The starting design was an 89-residue helical minibinder that sat with its third and fourth helices against a eukaryotic peptidyl-prolyl cis-trans isomerase.

Target: MPKGKQAPAKGAKASTKTTKDNKEEKQKGCTKIKVRHILCEKQSKILEALAKLEEGKPFSQVATEYSEDKANQGGSLGWVIRGQMCGAFQDVAFNAPVGKYTQPFKTPFGYHIVLVEERK

Starting design: SAEEEELMAGGSAPVRRLLRRFFRIARRMERKIREENVGERFARDLGRAIRTLYQVLGQVKGDPELHDFFERFAQRKVKMFREAIKAAQ

The binder's I50, L53, Y54, A74 and V78 gathered around F109, on a target loop, while its E71 and Q75 rested against the neighboring P108. Binder Y54 and L57 reached target C86, and salt bridges joined binder R51 to target D69 and binder K86 to target E41. All structures and binding effects here are model predictions, not experimental findings.

Each trial altered the best design so far, called the parent.

## Trial 1: K61E/K86R

K61E/K86R yielded a binder predicted to grip the target far more firmly than the starting design. Position 61, in a binder loop, went from grazing target G83 and Q90 to grazing C86 and G87. On helix 4, R86 kept the salt bridge to target E41 without the lysine's close approach to target K42, possibly easing repulsion. The binder also shifted, and its Q75 gained a hydrogen bond to the backbone of target P108. Neither replacement can be credited alone, and both were carried forward.

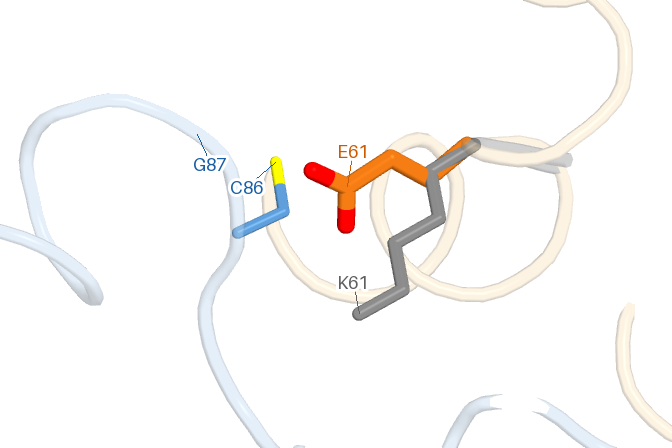
K61E near target C86 and G87, with the old binder laid onto the new pose, the old side chain gray, the new one orange and target residues blue. Dashes in these pictures mark polar contacts in a single prediction; some don't hold up in repeat predictions, and the text doesn't count them.

## Trial 2: L57A

Honestly, the L57A mutant looked like a step backward in the predictions. On helix 3, leucine had touched target C86 and F109, whereas alanine reached only C86. As the binder shifted, its R51 settled against target K70 and its E61 hydrogen-bonded to the backbone of target G87, but its Y54 lost target F89. The lost nonpolar packing probably outweighed the gains.

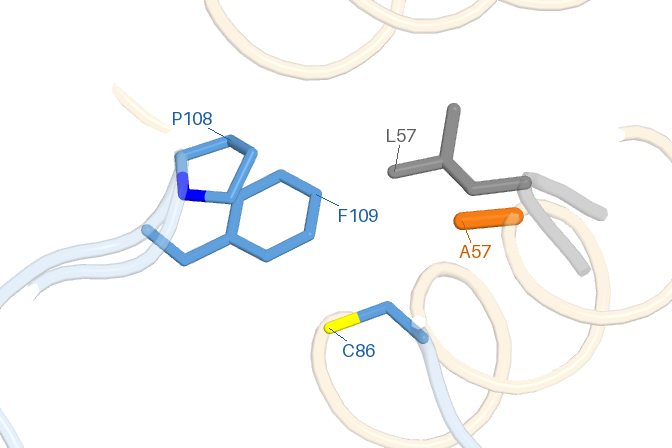
L57A beside target C86, P108 and F109.

## Trial 3: R82L

Given R82L, the variant was expected to fall far short of the parent in binding. This helix 4 arginine had lain against target E41 and hydrogen-bonded to the backbone of target F109. Leucine's shorter side chain cannot donate such a bond, which may be why the variant could not be placed reliably on the target.

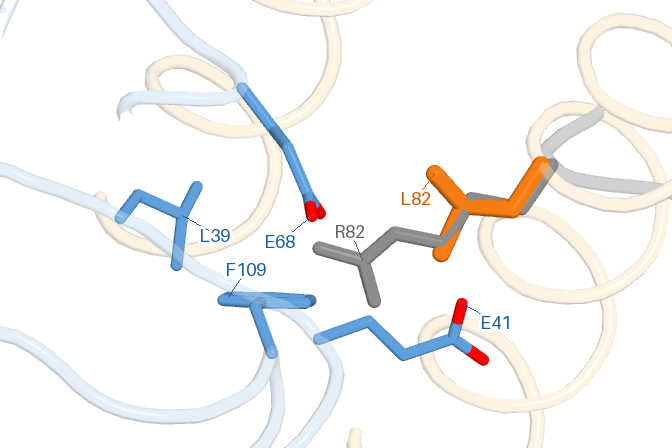
R82L, laid onto the parent's pose, with target L39, E41, E68 and F109.

## Trial 4: I50L

I50L produced a binder with a much weaker predicted grip than the parent's. Isoleucine on helix 3 had pressed against target F109, and with leucine no dependable pose emerged. The two side chains are the same size but branch differently, suggesting that shape matters here.

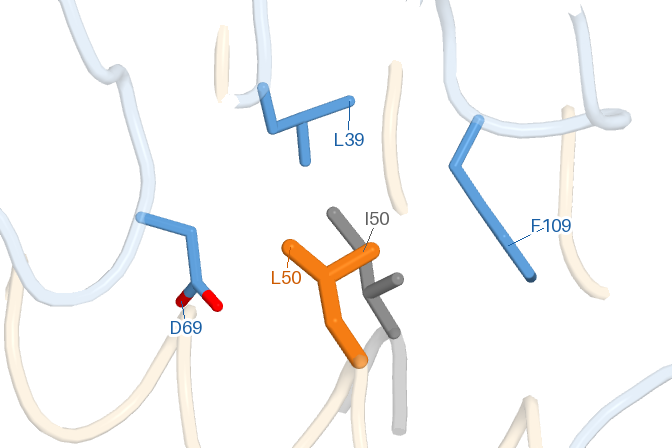
I50L with target L39, D69 and F109.

## Trial 5: E6F/R51P

As modelled, the E6F/R51P mutant looked like a large step backward. E6, on helix 1, had no consistent contact with the target, while R51, on helix 3, had paired with target D69. Proline removes that charge and tends to break helices, making it the likelier culprit, though the replacements were not separated and the variant's placement was uncertain.

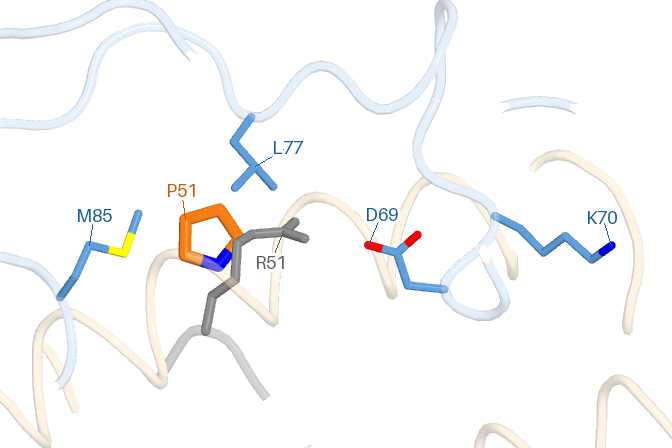
R51P with target D69, K70, L77 and M85.

## Trial 6: Q75E

With Q75E, the variant was expected to bind about as well as the parent. The pose shifted, and this helix 4 position stayed against target P108 but lost the hydrogen bond to its backbone, consistent with glutamate lacking glutamine's donor group. That bond apparently mattered little, and the parent was kept.

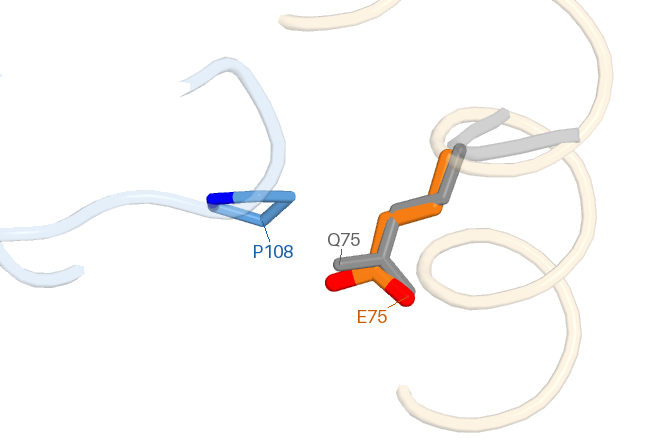
Q75E next to target P108.

## Trial 7: R51D

R51D gave a binder computed to hold the target far less firmly than the parent did. It put a negative charge on helix 3 where arginine had formed a salt bridge with target D69. Attraction plausibly became repulsion, although there was no trustworthy pose to confirm it.

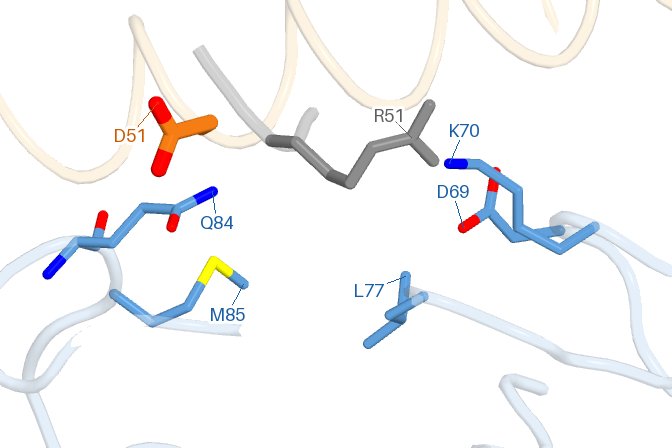
R51D with target D69, K70, L77, Q84 and M85.

## Trial 8: L57V

The L57V mutant looked like a setback for predicted binding. Like alanine, valine at this helix 3 position kept target C86 but missed F109. Binder Y54 also lost its contact with target F89 and its hydrogen bond to T107, and binder Q75 lost its bond to the target P108 backbone. Both shorter replacements point to the value of leucine's reach.

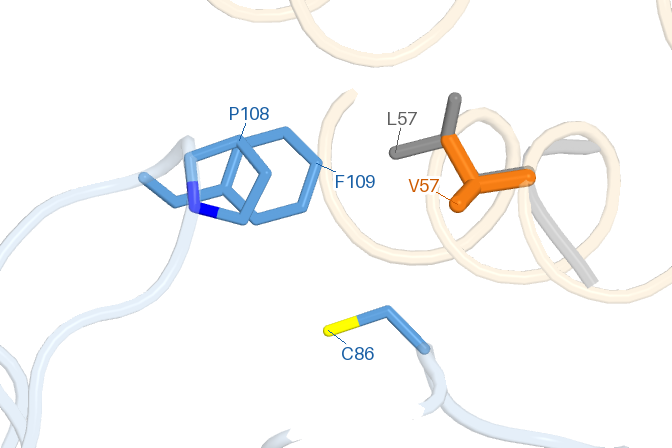
L57V beside target C86, P108 and F109.

## Trial 9: V78L/R86K

Given V78L/R86K, binding was expected to fall well below the parent's. On helix 4, V78 had touched target F109 and R86 had paired with target E41, but the variant had no convincing pose. Leucine may have crowded F109, and restoring lysine may have undone part of the first trial's gain. Their effects cannot be told apart.

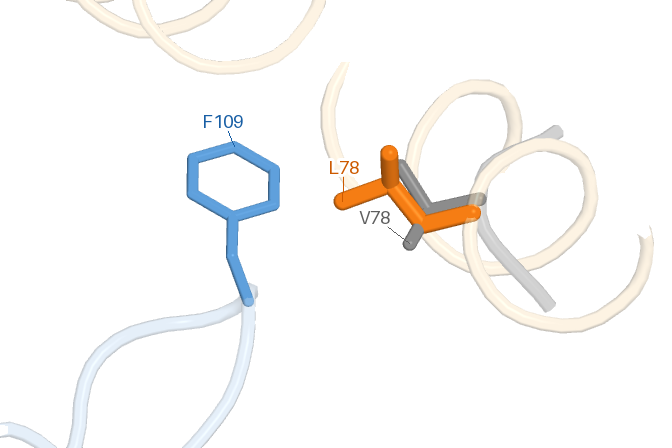
V78L next to target F109.

## Trial 10: R51S

R51S yielded a binder predicted to grip far more loosely than the parent, with no reliable placement. Serine is small and neutral, so it cannot supply the salt bridge from helix 3 to target D69. Losing arginine seemed costly even without introducing a negative charge.

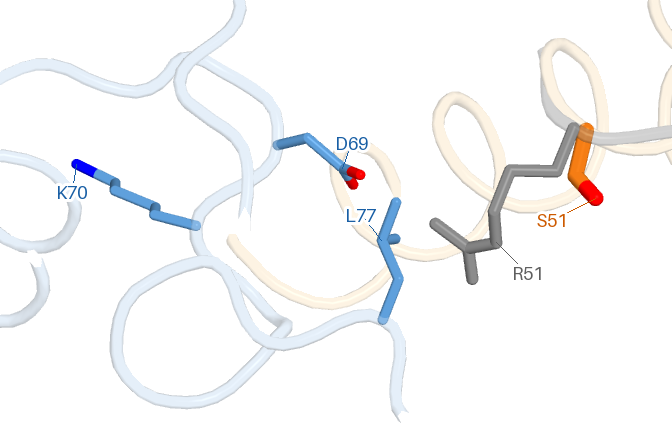
R51S with target D69, K70 and L77.

## Trial 11: R51K

Frankly, the R51K mutant looked like a major step backward in the model. Lysine preserved the positive charge on helix 3, yet the binder's position became uncertain. Pairing with target D69 may require arginine's longer reach and its flat, hydrogen-bonding guanidinium group.

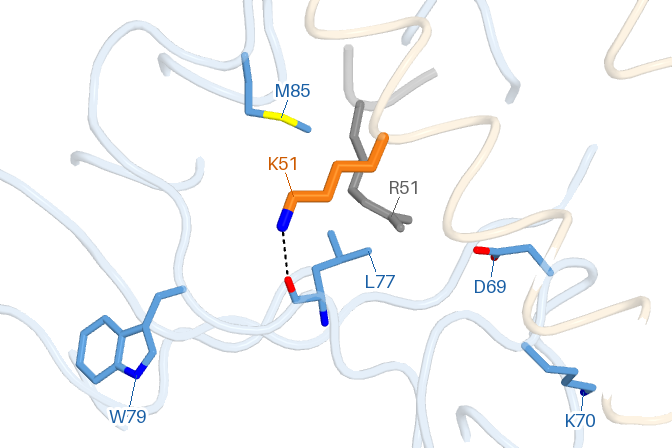
R51K with target D69, K70, L77, W79 and M85.

## Trial 12: I50R

With I50R, the variant was expected to trail the parent badly in binding. A compact nonpolar residue on helix 3, seated against target F109, became long and charged, and no clear pose resulted. As with leucine, the likely problem was losing isoleucine's particular fit.

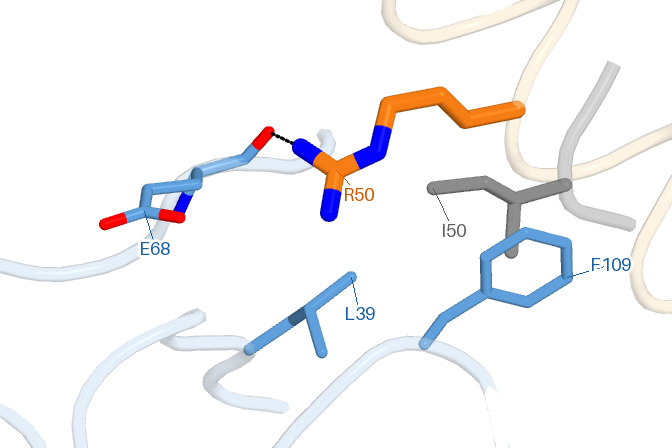
I50R with target L39, E68 and F109.

## Trial 13: Y54M

Y54M produced a binder predicted to hold the target far more firmly than the parent did. On helix 3, tyrosine had touched target M85, T107, F89 and F109 and hydrogen-bonded to T107 and H112. Methionine gave up those bonds, nestled among target M85, C86, F89, F109 and H112, and made a backbone-to-backbone hydrogen bond with C86. Binder I50 also gained contact with target L39, and binder R51 packed against target D69 and K70. A flexible side chain may have let the helix settle more snugly into this largely nonpolar patch. This variant became the parent.

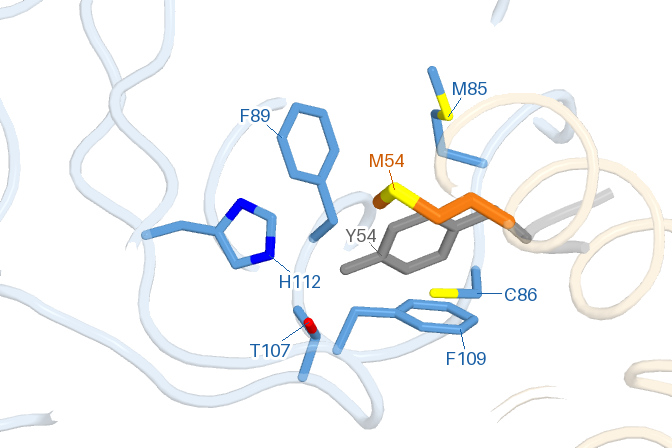
Y54M among target M85, C86, F89, T107, F109 and H112.

## Trial 14: L53A

The L53A mutant looked like an improvement in predicted binding. Alanine on helix 3 still touched target F109, and binder Q75 now reached that ring too. Trimming the leucine perhaps made room for helix 4 to close in. L53A was carried forward.

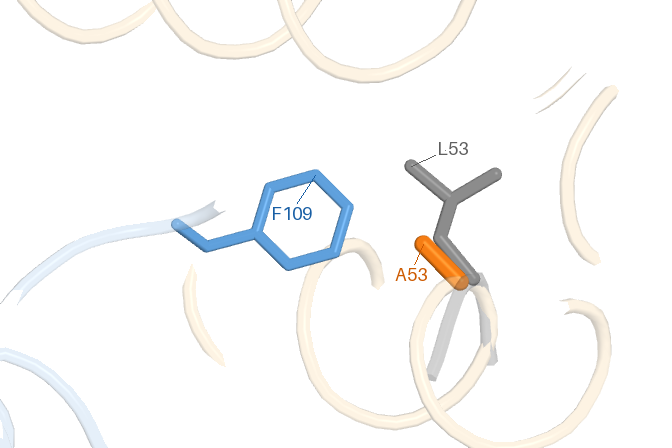
L53A next to target F109.

## Trial 15: Q55M

Given Q55M, the variant was expected to roughly equal the parent in binding. Glutamine on helix 3 had rested on target Q84, while methionine only brushed Q84 and M85. The more nonpolar side chain apparently found little to bury itself against, and it was not kept.

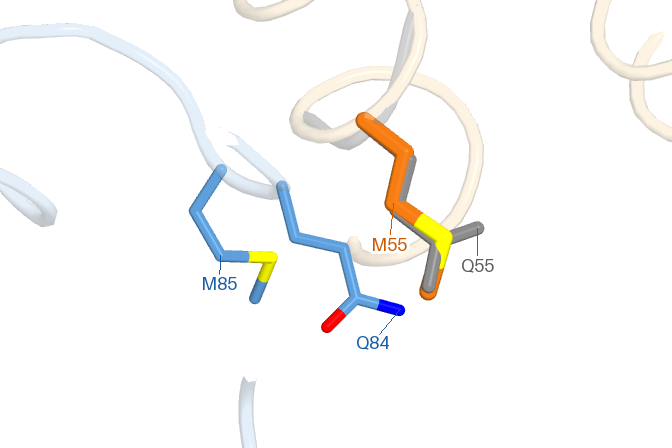
Q55M near target Q84 and M85.

## Trial 16: I50R/E61R

I50R/E61R gave a binder with a far weaker computed grip than the parent's. On helix 3, R50 still touched target L39 and F109, and it added a salt bridge to target E68 and a hydrogen bond to the F109 backbone. Binder R82 lost those same polar links and paired with target E41, which binder R86 gave up. In the loop, R61 lost glutamate's bond to the target G87 backbone and merely skimmed G83, M85 and Q90. R50 may have displaced R82, and I50R alone had already hurt an earlier parent, but E61R could share the blame.

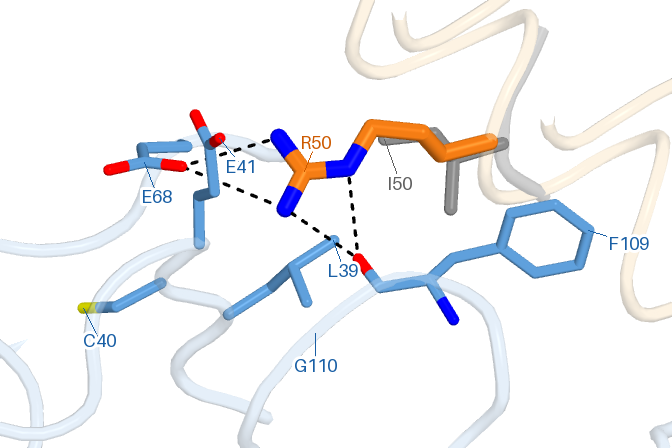
I50R with target L39, C40, E41, E68, F109 and G110.

## Trial 17: R82E

Honestly, the R82E mutant looked like a big loss in the predictions. On helix 4, glutamate still touched target E41, but now as a like charge. The salt bridge to target E68 and the bond to the F109 backbone disappeared. Together with R82L, this suggests that the acidic patch favors a positively charged hydrogen-bond donor.

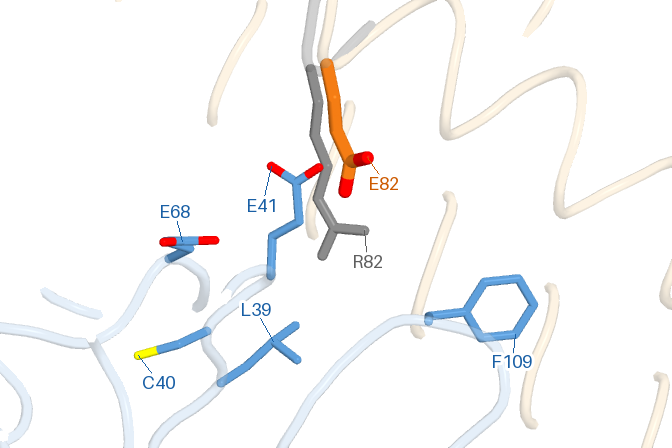
R82E with target L39, C40, E41, E68 and F109.

## Trial 18: R41E

With R41E, binding was expected to be about level with the parent's. The binder's position 41, on helix 3, made no lasting target contact with either charge, which probably explains the indifference. The parent stayed.

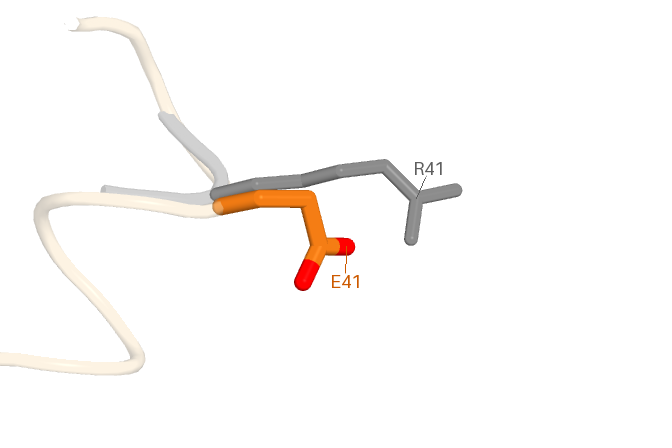
R41E on the binder, with no target residue close enough to draw.

## Trial 19: Q75M

Q75M yielded a binder predicted to grip about as firmly as the parent. Methionine on helix 4 stayed against target P108 and F109 but lost the hydrogen bond to the P108 backbone, and binder L57 slipped off P108. As with Q75E, that bond seemed dispensable, and the replacement was not kept.

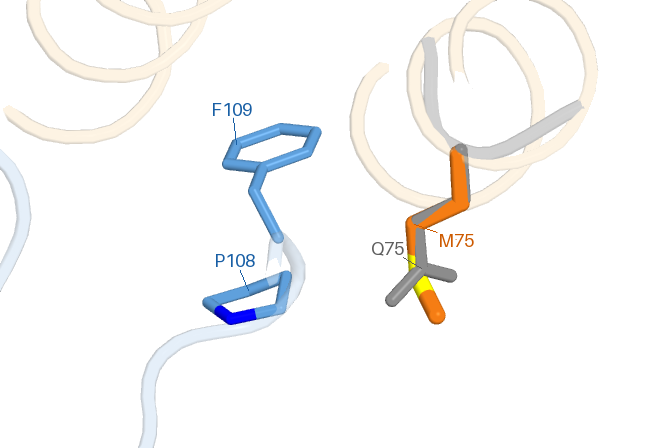
Q75M beside target P108 and F109.

## What this target wants

The best design came from trial 14 and carried L53A/Y54M/K61E/K86R. It was predicted to bind far better than the start, with a confidently modelled interface.

Final design: SAEEEELMAGGSAPVRRLLRRFFRIARRMERKIREENVGERFARDLGRAIRTAMQVLGQVEGDPELHDFFERFAQRKVKMFREAIRAAQ

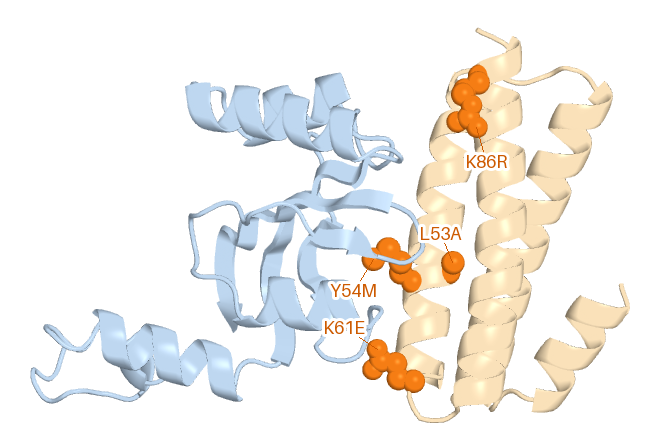
The final complex, with the target pale blue, the binder pale orange and side chains that differ from the start as orange spheres.

The predictions favor a closely fitted nonpolar cradle around target F109, built from binder I50, A53, M54, L57, A74 and V78. They prefer isoleucine's shape at 50, a small residue at 53 and leucine's reach at 57. At 54, flexible methionine suits the patch around target M85, C86, F89 and H112 better than tyrosine.

Around that core, they favor arginine at binder 51, facing target D69, and at binder 82, facing target E41, E68 and the F109 backbone. Binder E61 and R86 are supported as a pair, while positions 41, 55 and 75 tolerated the replacements tried. The predictions argue against leucine or arginine at 50, shortening 57, giving up the arginine at 82, or replacing R51, even with lysine.